Mutating a nanobody against a DUF86 domain-containing protein

Target, a DUF86 domain-containing protein from the DPANN group: MENRVGDKTKEIDSYLEELESFLPESLEAYKKQLDKKAACERYFEKIVEAVVDLAFLIIKKKKLKSPDNDKHAFEILENSNLLSHELSERLQDAKSMRNIIAHEYGEIDDEKVFHAVTEELIPDTKKFLGVVG

Starting binder, a 117-residue nanobody (VHH): EVQLVESGGGLVQPGGSLRLSCAASGGTFGTGAIGWFRQAPGKEREFVAAIGSIDGITAYADSVKGRFTISADNSKNTAYLQMNSLKPEDTAVYYCAKFRRRRYTDWGQGTLVTVSS

Predicted starting complex, target first:
């Protein structure tokens, strides 16, 4: 149990590497390569879930207030000066996008998801690992 | 670094099946995806299938989906490509590779699959 934060960090690093292995080089390719698109959506879900788990582990390790929900976990870390407001907000946005991807509510906007993966999820997750590690 | 060795290629009639193997030596697969690619004469190498090491998430090229199945056995450091309902257009040299450092690397030497009457 002693290194649960470290173990979760390694898990997240591995998911990031695997996501990159499935990620098409362009939005056009992303729209056309349906299996790789589905894989990227699965990795988005797994990474966000693991990032939330890591936030909960850190909150417990630092004996902070228990979160009411997943987004509140990031606010707690922000209020404890572990996350900037910007990073906290972006991680909460990633949770919202994950919920959209996971639910069967009509069509998912491929351009928004591809942007979220490439320009937001990957760099934001790496930054989170750097500040909590 | 791992060294990857493909095996299982051969001559098969259309509609037949083959199972390719990709064995790691000098190390383990580790984390990251293992991919199968193929190159027909005069064509560029193209993606066939990949499998992630953590949850077994897979992706297939449209041309093989439903006919090919990728799998891995980490205890044997081996990945497999089961190829069913083979067609002449599947004729190619098949390569496996390990994804590392933002690209597929550690390519094997390839195994020839010929689908012909």
């Amino acid at each position: 149990m002693e290194n649960r934060v470290g173990d979760k960090t390694k898990e997240i690093d591995s998911y990031l590497e695997e996501l990159e292995s499935f990620l098409p080089e362009s939005l056009e390719a992303y729209k056309k390569q349906l299996d790789k698109k589905a894989a990227c959506e699965r990795y988005f879900e797994k990474i966000v879930e693991a990032v939330v788990d890591l936030a909960f582990l850190i909150i417990k390790k630092k004996k902070l207030k228990s979160p009411d929900n997943d987004k509140h976990a990031f606010e707690i870390l922000e209020n404890s000066n572990l996350l900037s407001h910007e990073l906290s907000e972006r991680l909460q946005d990633a949770k919202s996008m994950r919920n959209i991807i996971a639910h069967e509510y009509g069509e998912i906007d491929d351009e928004k998801v591809f942007h979220a993966v490439t320009e937001e999820l990957i760099p934001d997750t790496k930054k989170f690992l750097g500040v909590v590690g | 670094e791992v060294q990857l060795v493909e095996s299982g290629g051969g001559l098969v009639q259309p509609g037949g099946s083959l199972r390719l193997s990709c064995a790691a030596s000098g190390g383990t697969f580790g984390t990251g995806a293992i991919g199968w690619f193929r190159q027909a004469p005069g064509k560029e190498r193209e993606f066939v299938a990949a499998i992630g090491s953590i949850d077994g998430i897979t992706a297939y090229a449209d041309s093989v989906k439903g006919r090919f199945t990728i799998s891995a056995d980490n205890s044997k450091n081996t990945a497999y490509l089961q190829m069913n309902s083979l067609k002449p257009e599947d004729t190619a040299v098949y390569y496996c590779a390990k994804f590392r450092r933002r690209r597929y690397t550690d390519w094997g030497q390839g195994t020839l699959v010929t689908v012909s009457s």

The site was a helical surface of the target. One stretch supplied S14, Y15, E17, E18, E20, S21 and F22, and another supplied D35, K36, A39, R42, Y43 and K46. The starting binder met it mainly through CDR2, with further contacts from CDR1, CDR3 and the framework. Residues are numbered sequentially along each chain, without an antibody numbering scheme.

All structures and binding effects here were predicted by computer, and none was measured. Each mutant was made from, and compared with, the best design up to that point, called the parent.

Mutant 1. D55S was expected to strengthen the complex with the target. In CDR2, the binder's D55 had formed a hydrogen bond with target Y15 and a salt bridge with K46. Serine gave these up, but packed against Y15, Y43 and K46 and hydrogen-bonded to Y43 and E18, reaching E18 through both side chain and backbone. Nearby, binder S53 lost its side-chain bond to E18, and I54 stopped packing on Y15 and E18. A small, neutral hydroxyl probably suited this spot because it could donate a hydrogen bond to the glutamate, which a charged aspartate would repel. This mutant became the parent.

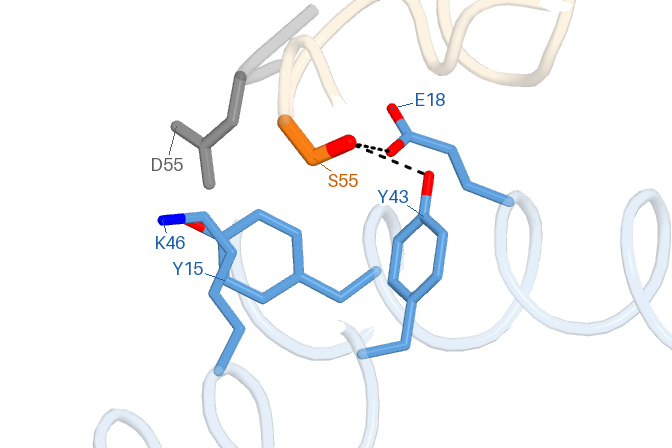
D55S with target Y15, E18, Y43 and K46; in close-ups the old side chain is gray, the new one orange and the target's residues blue. In every panel, a dashed line is a polar contact in that particular model; the text counts only contacts that most of the models share.

Mutant 2. Carrying I54N+S55E, the binder was severely impaired in predicted binding. At CDR2 position 54, asparagine replaced the isoleucine's packing on target S14 with hydrogen bonds to S14 and E18. E55 restored the bond to target Y15 and the salt bridge with K46, but lost the serine's bonds to E18 and Y43. The salt bridge seemed a poor exchange for those bonds, although I54N may have shared the cost. Both mutations were dropped.

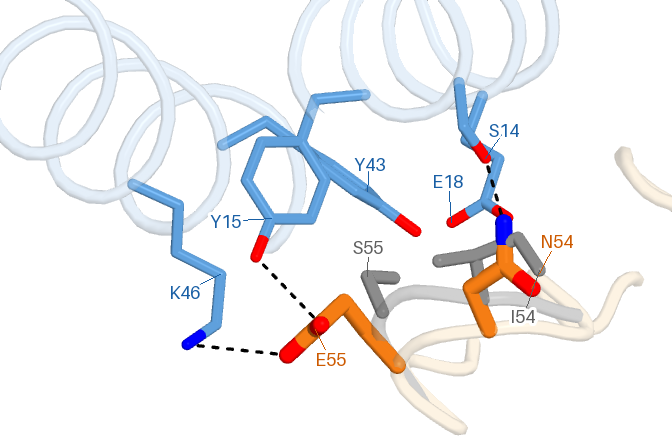
I54N+S55E with target S14, Y15, E18, Y43 and K46.

Mutant 3. According to the prediction, the G32E+I57V variant bound the target worse than the parent. Binder G32, in CDR1, had only grazed target E17 and E18, and a glutamate there put a negative charge close to E17. In CDR2, valine kept the isoleucine's contacts with target A39, R42, Y43 and K46, though with one carbon fewer. Charge repulsion was the more visible problem, but thinner packing could also have contributed. The parent was retained.

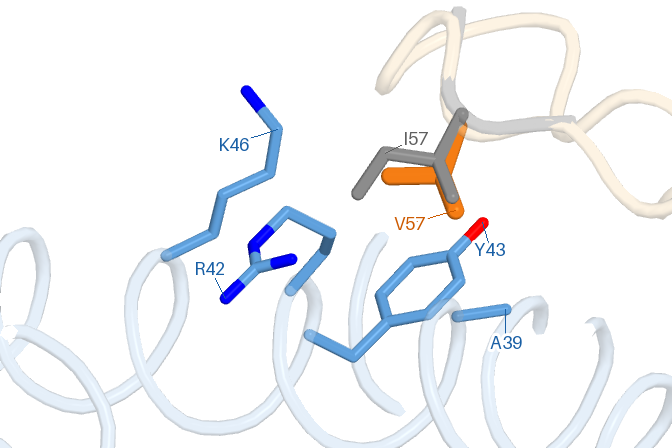
I57V with target A39, R42, Y43 and K46.

Mutant 4. Given G52D+T58Y, modelled binding to the target dropped steeply. Both CDR2 residues had made only glancing contacts, G52 with target E18, F22 and Y43, and T58 with F22, D35 and A39. The mutant docked in a different pose, where D52 formed a salt bridge with target K36 and Y58 found no lasting partner. The original pose may have lacked room for one or both larger side chains, so the new salt bridge was no evidence of a better fit. Neither mutation was kept.

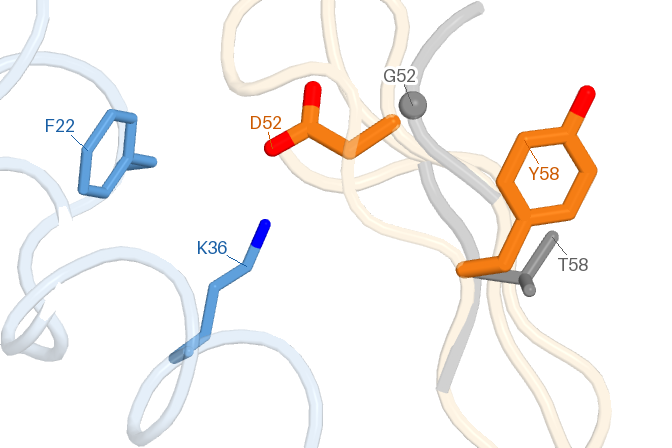
G52D+T58Y with target F22 and K36, the old binder laid onto the new pose.

Mutant 5. With Y104F swapped in, the binder was computed to bind about as well as the parent. The CDR3 tyrosine had scarcely reached target S21, whereas phenylalanine packed against it. The hydroxyl appeared dispensable, and the closer contact brought no clear benefit. The parent stayed as it was.

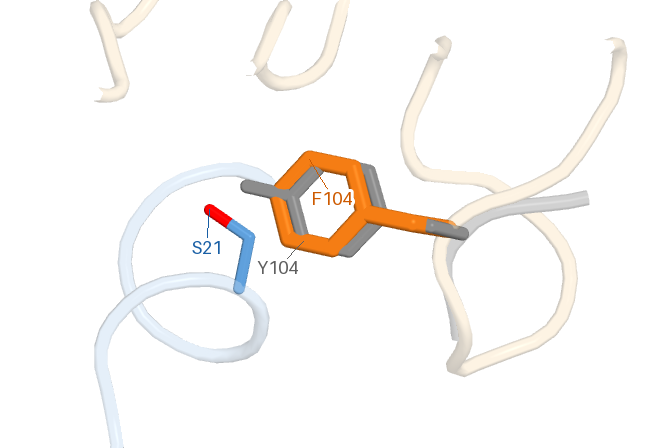
Y104F with target S21.

Mutant 6. Adding G32K+A59Y was predicted to make binding much weaker. No reliable pose emerged, so the new contacts could not be read. In the parent, G32 lay at the edge of target E17 and E18, and A59 of CDR2 packed against target F22, D35 and K36. A tyrosine ring might have crowded the space filled by the alanine's methyl group, but its effect could not be separated from the lysine's. The pair was discarded.

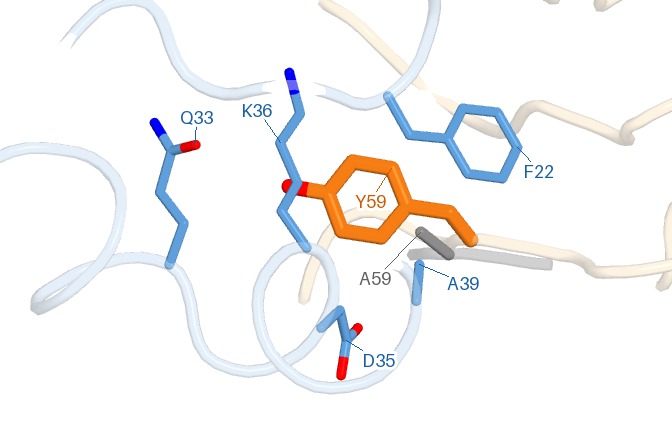
A59Y with target F22, Q33, D35, K36 and A39.

Mutant 7. S53K+R101D was expected to strengthen the complex. At CDR2 position 53, lysine kept the backbone hydrogen bond to target E18 that serine had made. At CDR3 position 101, neither arginine nor aspartate held a stable contact with the target. The contacts therefore did not explain the gain. Longer-range electrostatics or altered loop conformations were possible causes, and neither mutation could be credited alone. Both joined D55S in the new parent.

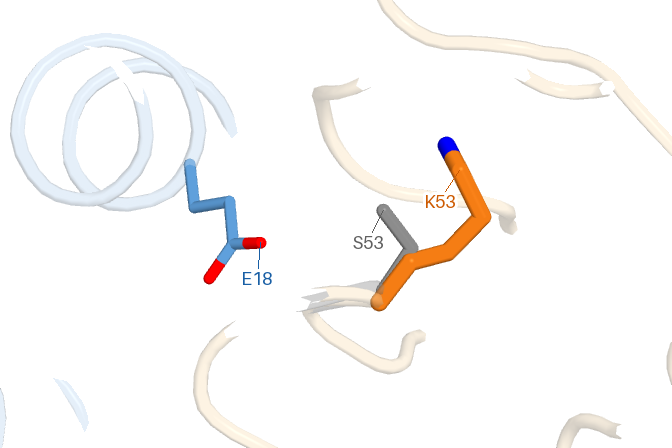
S53K with target E18.

Mutant 8. Carrying I57G, the binder was greatly impaired in computed binding. The isoleucine had packed against target A39, R42, Y43 and K46, where a methyl group, an aromatic ring and the carbon stems of two basic residues offered a nonpolar surface. With glycine, the binder could not be placed with confidence. This single mutation suggested that I57 anchored CDR2, although glycine may also have loosened the loop. I57 was retained.

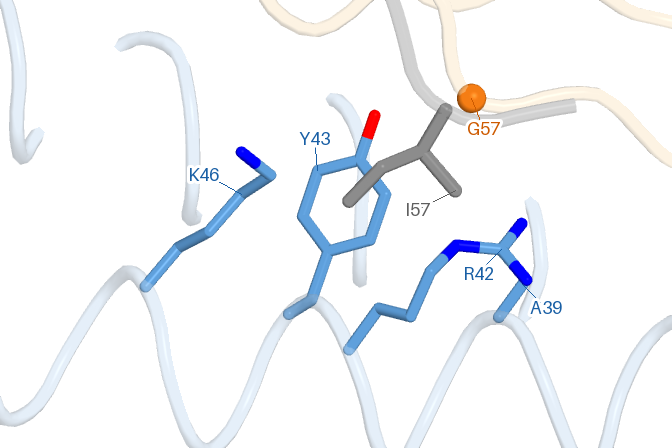
I57G with target A39, R42, Y43 and K46.

Mutant 9. In the prediction, the G32R+S55N variant bound far worse than the parent. Unlike glycine, R32 packed on target E17 and formed a salt bridge with it, but binder T31 lost its hydrogen bond to that same glutamate. N55 kept only the packing on target K46, giving up the serine's contacts with Y15, E18 and Y43, while binder I54 gained packing on E18. Asparagine is neutral, so the lost contacts hinted that size and geometry mattered at position 55 as well as charge. Neither mutation went forward.

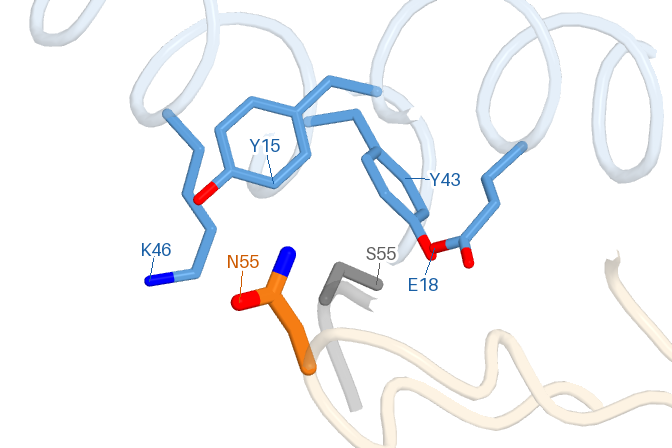
S55N with target Y15, E18, Y43 and K46.

Mutant 10. Given I54K+F99R, predicted binding fell. K54 kept the isoleucine's packing on target S14 and its backbone bond to E18, and also reached E11 and Y15, without forming a salt bridge. In CDR3, F99 had packed on target E20 and S21. Arginine stayed on S21 and hydrogen-bonded to its backbone, but left E20 and brought a positive charge near target K36. That repulsion and the missing ring may have outweighed the added contacts. The parent was unchanged.

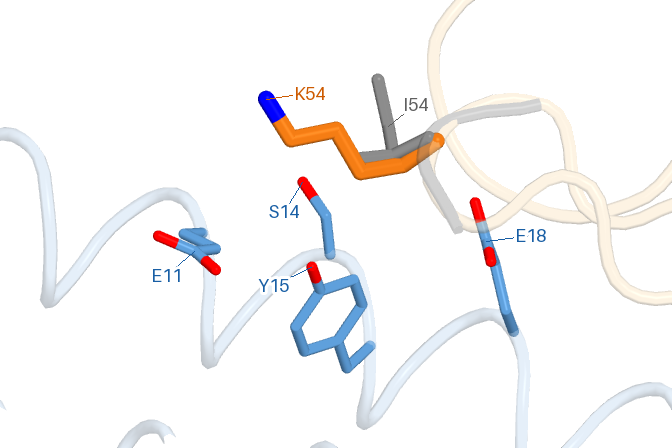
I54K with target E11, S14, Y15 and E18.

Mutant 11. With T31K+G52H swapped in, the model gave a much weaker binder. It also yielded no dependable pose. T31K removed the CDR1 hydroxyl that had hydrogen-bonded to target E17, and G52H put a ring where glycine had lain near target E18, F22 and Y43. Together with mutant 4, this suggested little room at position 52, though neither mutant tested that position alone. Both mutations were set aside.

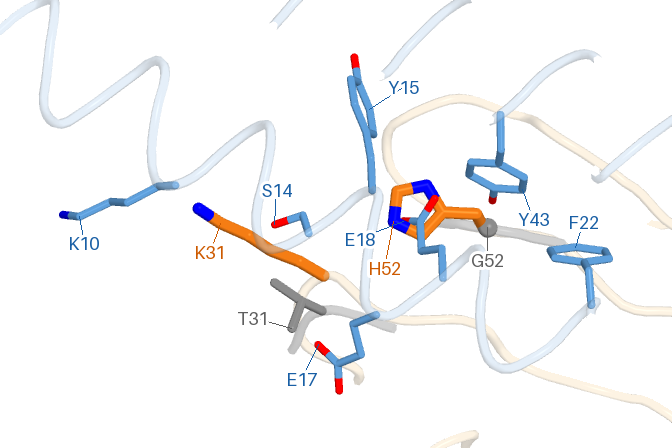
T31K+G52H with target K10, S14, Y15, E17, E18, F22 and Y43, the variant laid onto the earlier design's pose.

Mutant 12. Adding A50N+Y104F was predicted to make binding tighter. In CDR2, asparagine kept the alanine's packing on target F22 and added a hydrogen bond to S21. F104 again packed on S21, which tyrosine had hardly reached. Since Y104F alone had made little difference in an earlier parent, A50N was the likelier source of the gain, its amide giving the target's hydroxyl a partner. Cooperation between the two remained possible, and both were carried into the new parent.

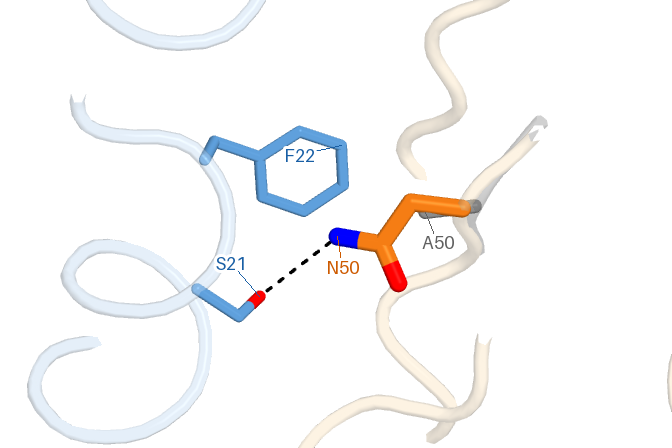
A50N with target S21 and F22.

Mutant 13. I54V+I57Y was expected to weaken the complex. V54 preserved the isoleucine's contacts with target S14 and E18 and added packing on Y15. Y57 still packed on target R42 and Y43, but lost A39 and K46. Elsewhere, binder T31 lost its bond to E17, S55 came away from K46, and R102 moved near the like-charged target K126. The flat ring may have fitted less well than isoleucine and shifted the binder, though I54V could have played a part. The parent was kept.

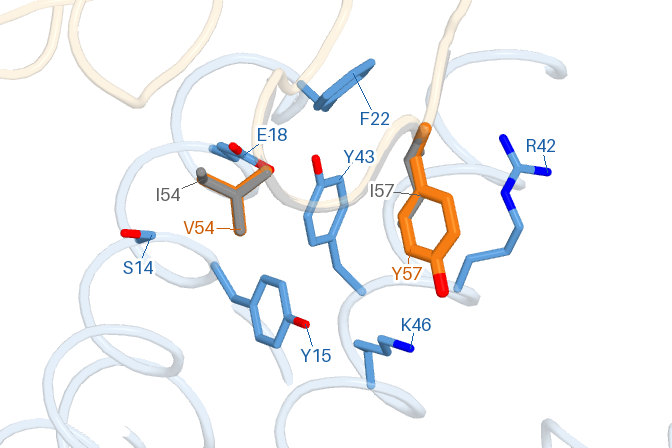
I54V+I57Y with target S14, Y15, E18, F22, R42, Y43 and K46.

Mutant 14. Carrying I57L+F99Q, the binder was heavily impaired in modelled binding. Leucine, the same size as isoleucine but branched differently, kept target R42, Y43 and K46 and lost A39. Q99 stayed on target S21, traded packing on E20 for E17, and hydrogen-bonded to the E17 backbone. Binder N50 also lost its bond to S21. Side-chain shape at 57, the ring at 99, or both seemed to matter more than the new hydrogen bond. Neither mutation was adopted.

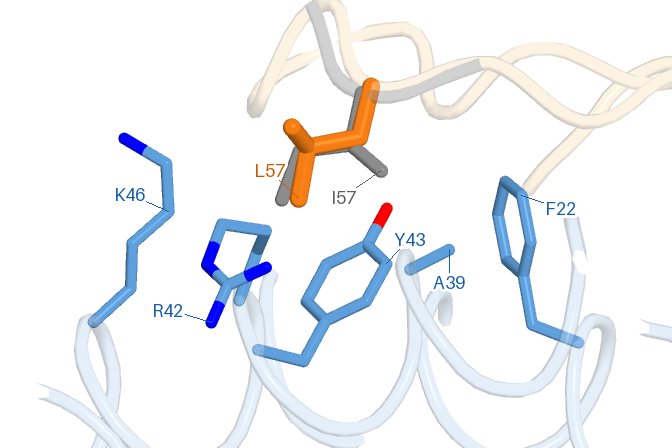
I57L with target F22, A39, R42, Y43 and K46.

Mutant 15. By the prediction, the A59W variant bound far worse than the parent. Tryptophan packed on the same target residues as alanine, F22, D35 and K36, and binder I57 gained contact with F22. The damage appeared in the binder's framework: F47 lost its packing on K36, Y60 its backbone bond to D35, and K65 its packing on D35. The large ring probably propped the framework away from the target, a reading consistent with mutant 6. A59 was retained.

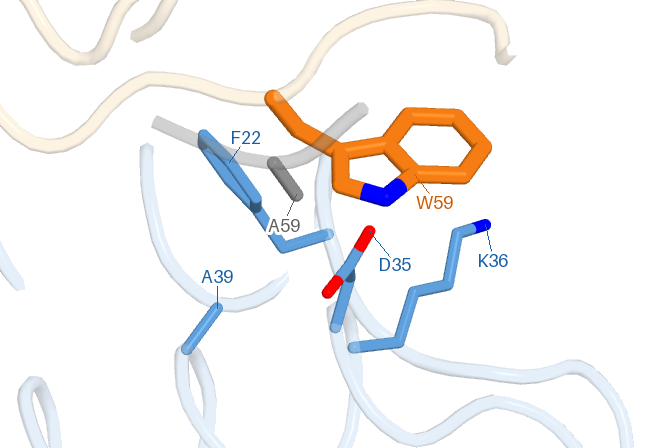
A59W with target F22, D35, K36 and A39.

Mutant 16. Given N50A+S55D, computed binding dropped sharply. These mutations restored two starting residues. A50 still packed on target F22 but could not hydrogen-bond to S21. D55 recovered its bond to target Y15 and salt bridge with K46 at the expense of the bonds to E18 and Y43. Binder I57 lost contact with K46, while I54 and F99 gained packing on E18 and E17, respectively. The result agreed with mutants 1 and 12, without showing how the loss was divided. The parent was kept.

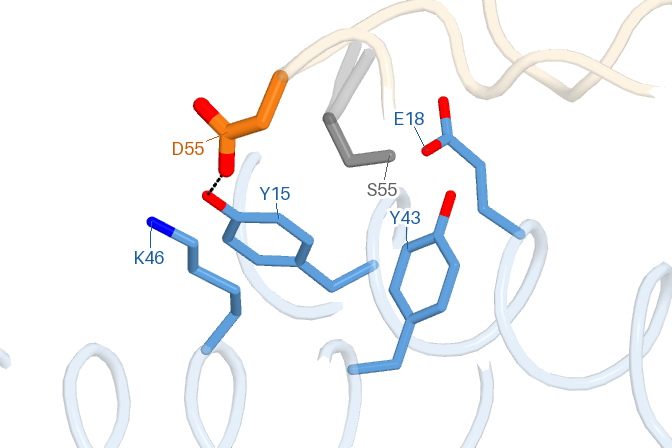
S55D with target Y15, E18, Y43 and K46.

The best design overall was mutant 12, carrying A50N+S53K+D55S+R101D+Y104F. It was predicted to bind far better than the starting nanobody, and its interface was modelled with confidence.

Final binder: EVQLVESGGGLVQPGGSLRLSCAASGGTFGTGAIGWFRQAPGKEREFVANIGKISGITAYADSVKGRFTISADNSKNTAYLQMNSLKPEDTAVYYCAKFRDRRFTDWGQGTLVTVSS

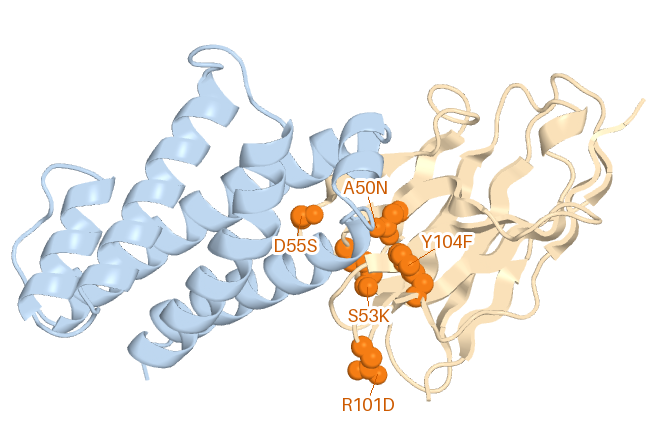
The whole final complex, with the target pale blue, the binder pale orange and the side chains that differ from the start as orange spheres.

Against this target, the predictions favored an interface carried by a closely fitted CDR2. The clearest preferences, each supported by a single mutation, were a small hydroxyl at binder position 55 to bond with target E18 and Y43, isoleucine at 57 to cover A39, R42, Y43 and K46, and a small residue at 59, apparently so that framework F47, Y60 and K65 could reach target D35 and K36. Evidence from paired mutations also favored an amide at 50 for target S21, glycine at 32 and 52, threonine at 31 for E17, isoleucine at 54 over S14, and phenylalanine at 99 on E20 and S21. The backbones of binder residues 53 to 55 held target E18, and R102 paired with E20. K53 and D101 helped as a pair for unclear reasons, while position 104 accepted either ring tried.

The predictions argued against acidic or larger side chains at binder position 55, removal of the side chain at 57, and bulky rings at 59. Less firmly, they disfavored enlarging 32 or 52, reshaping 57, and placing like charges beside target E17 or K36. Although the site is rich in charged residues, every mutant that gained a salt bridge was predicted to bind worse, so the models favored preserving close packing and existing hydrogen bonds over adding charge pairs.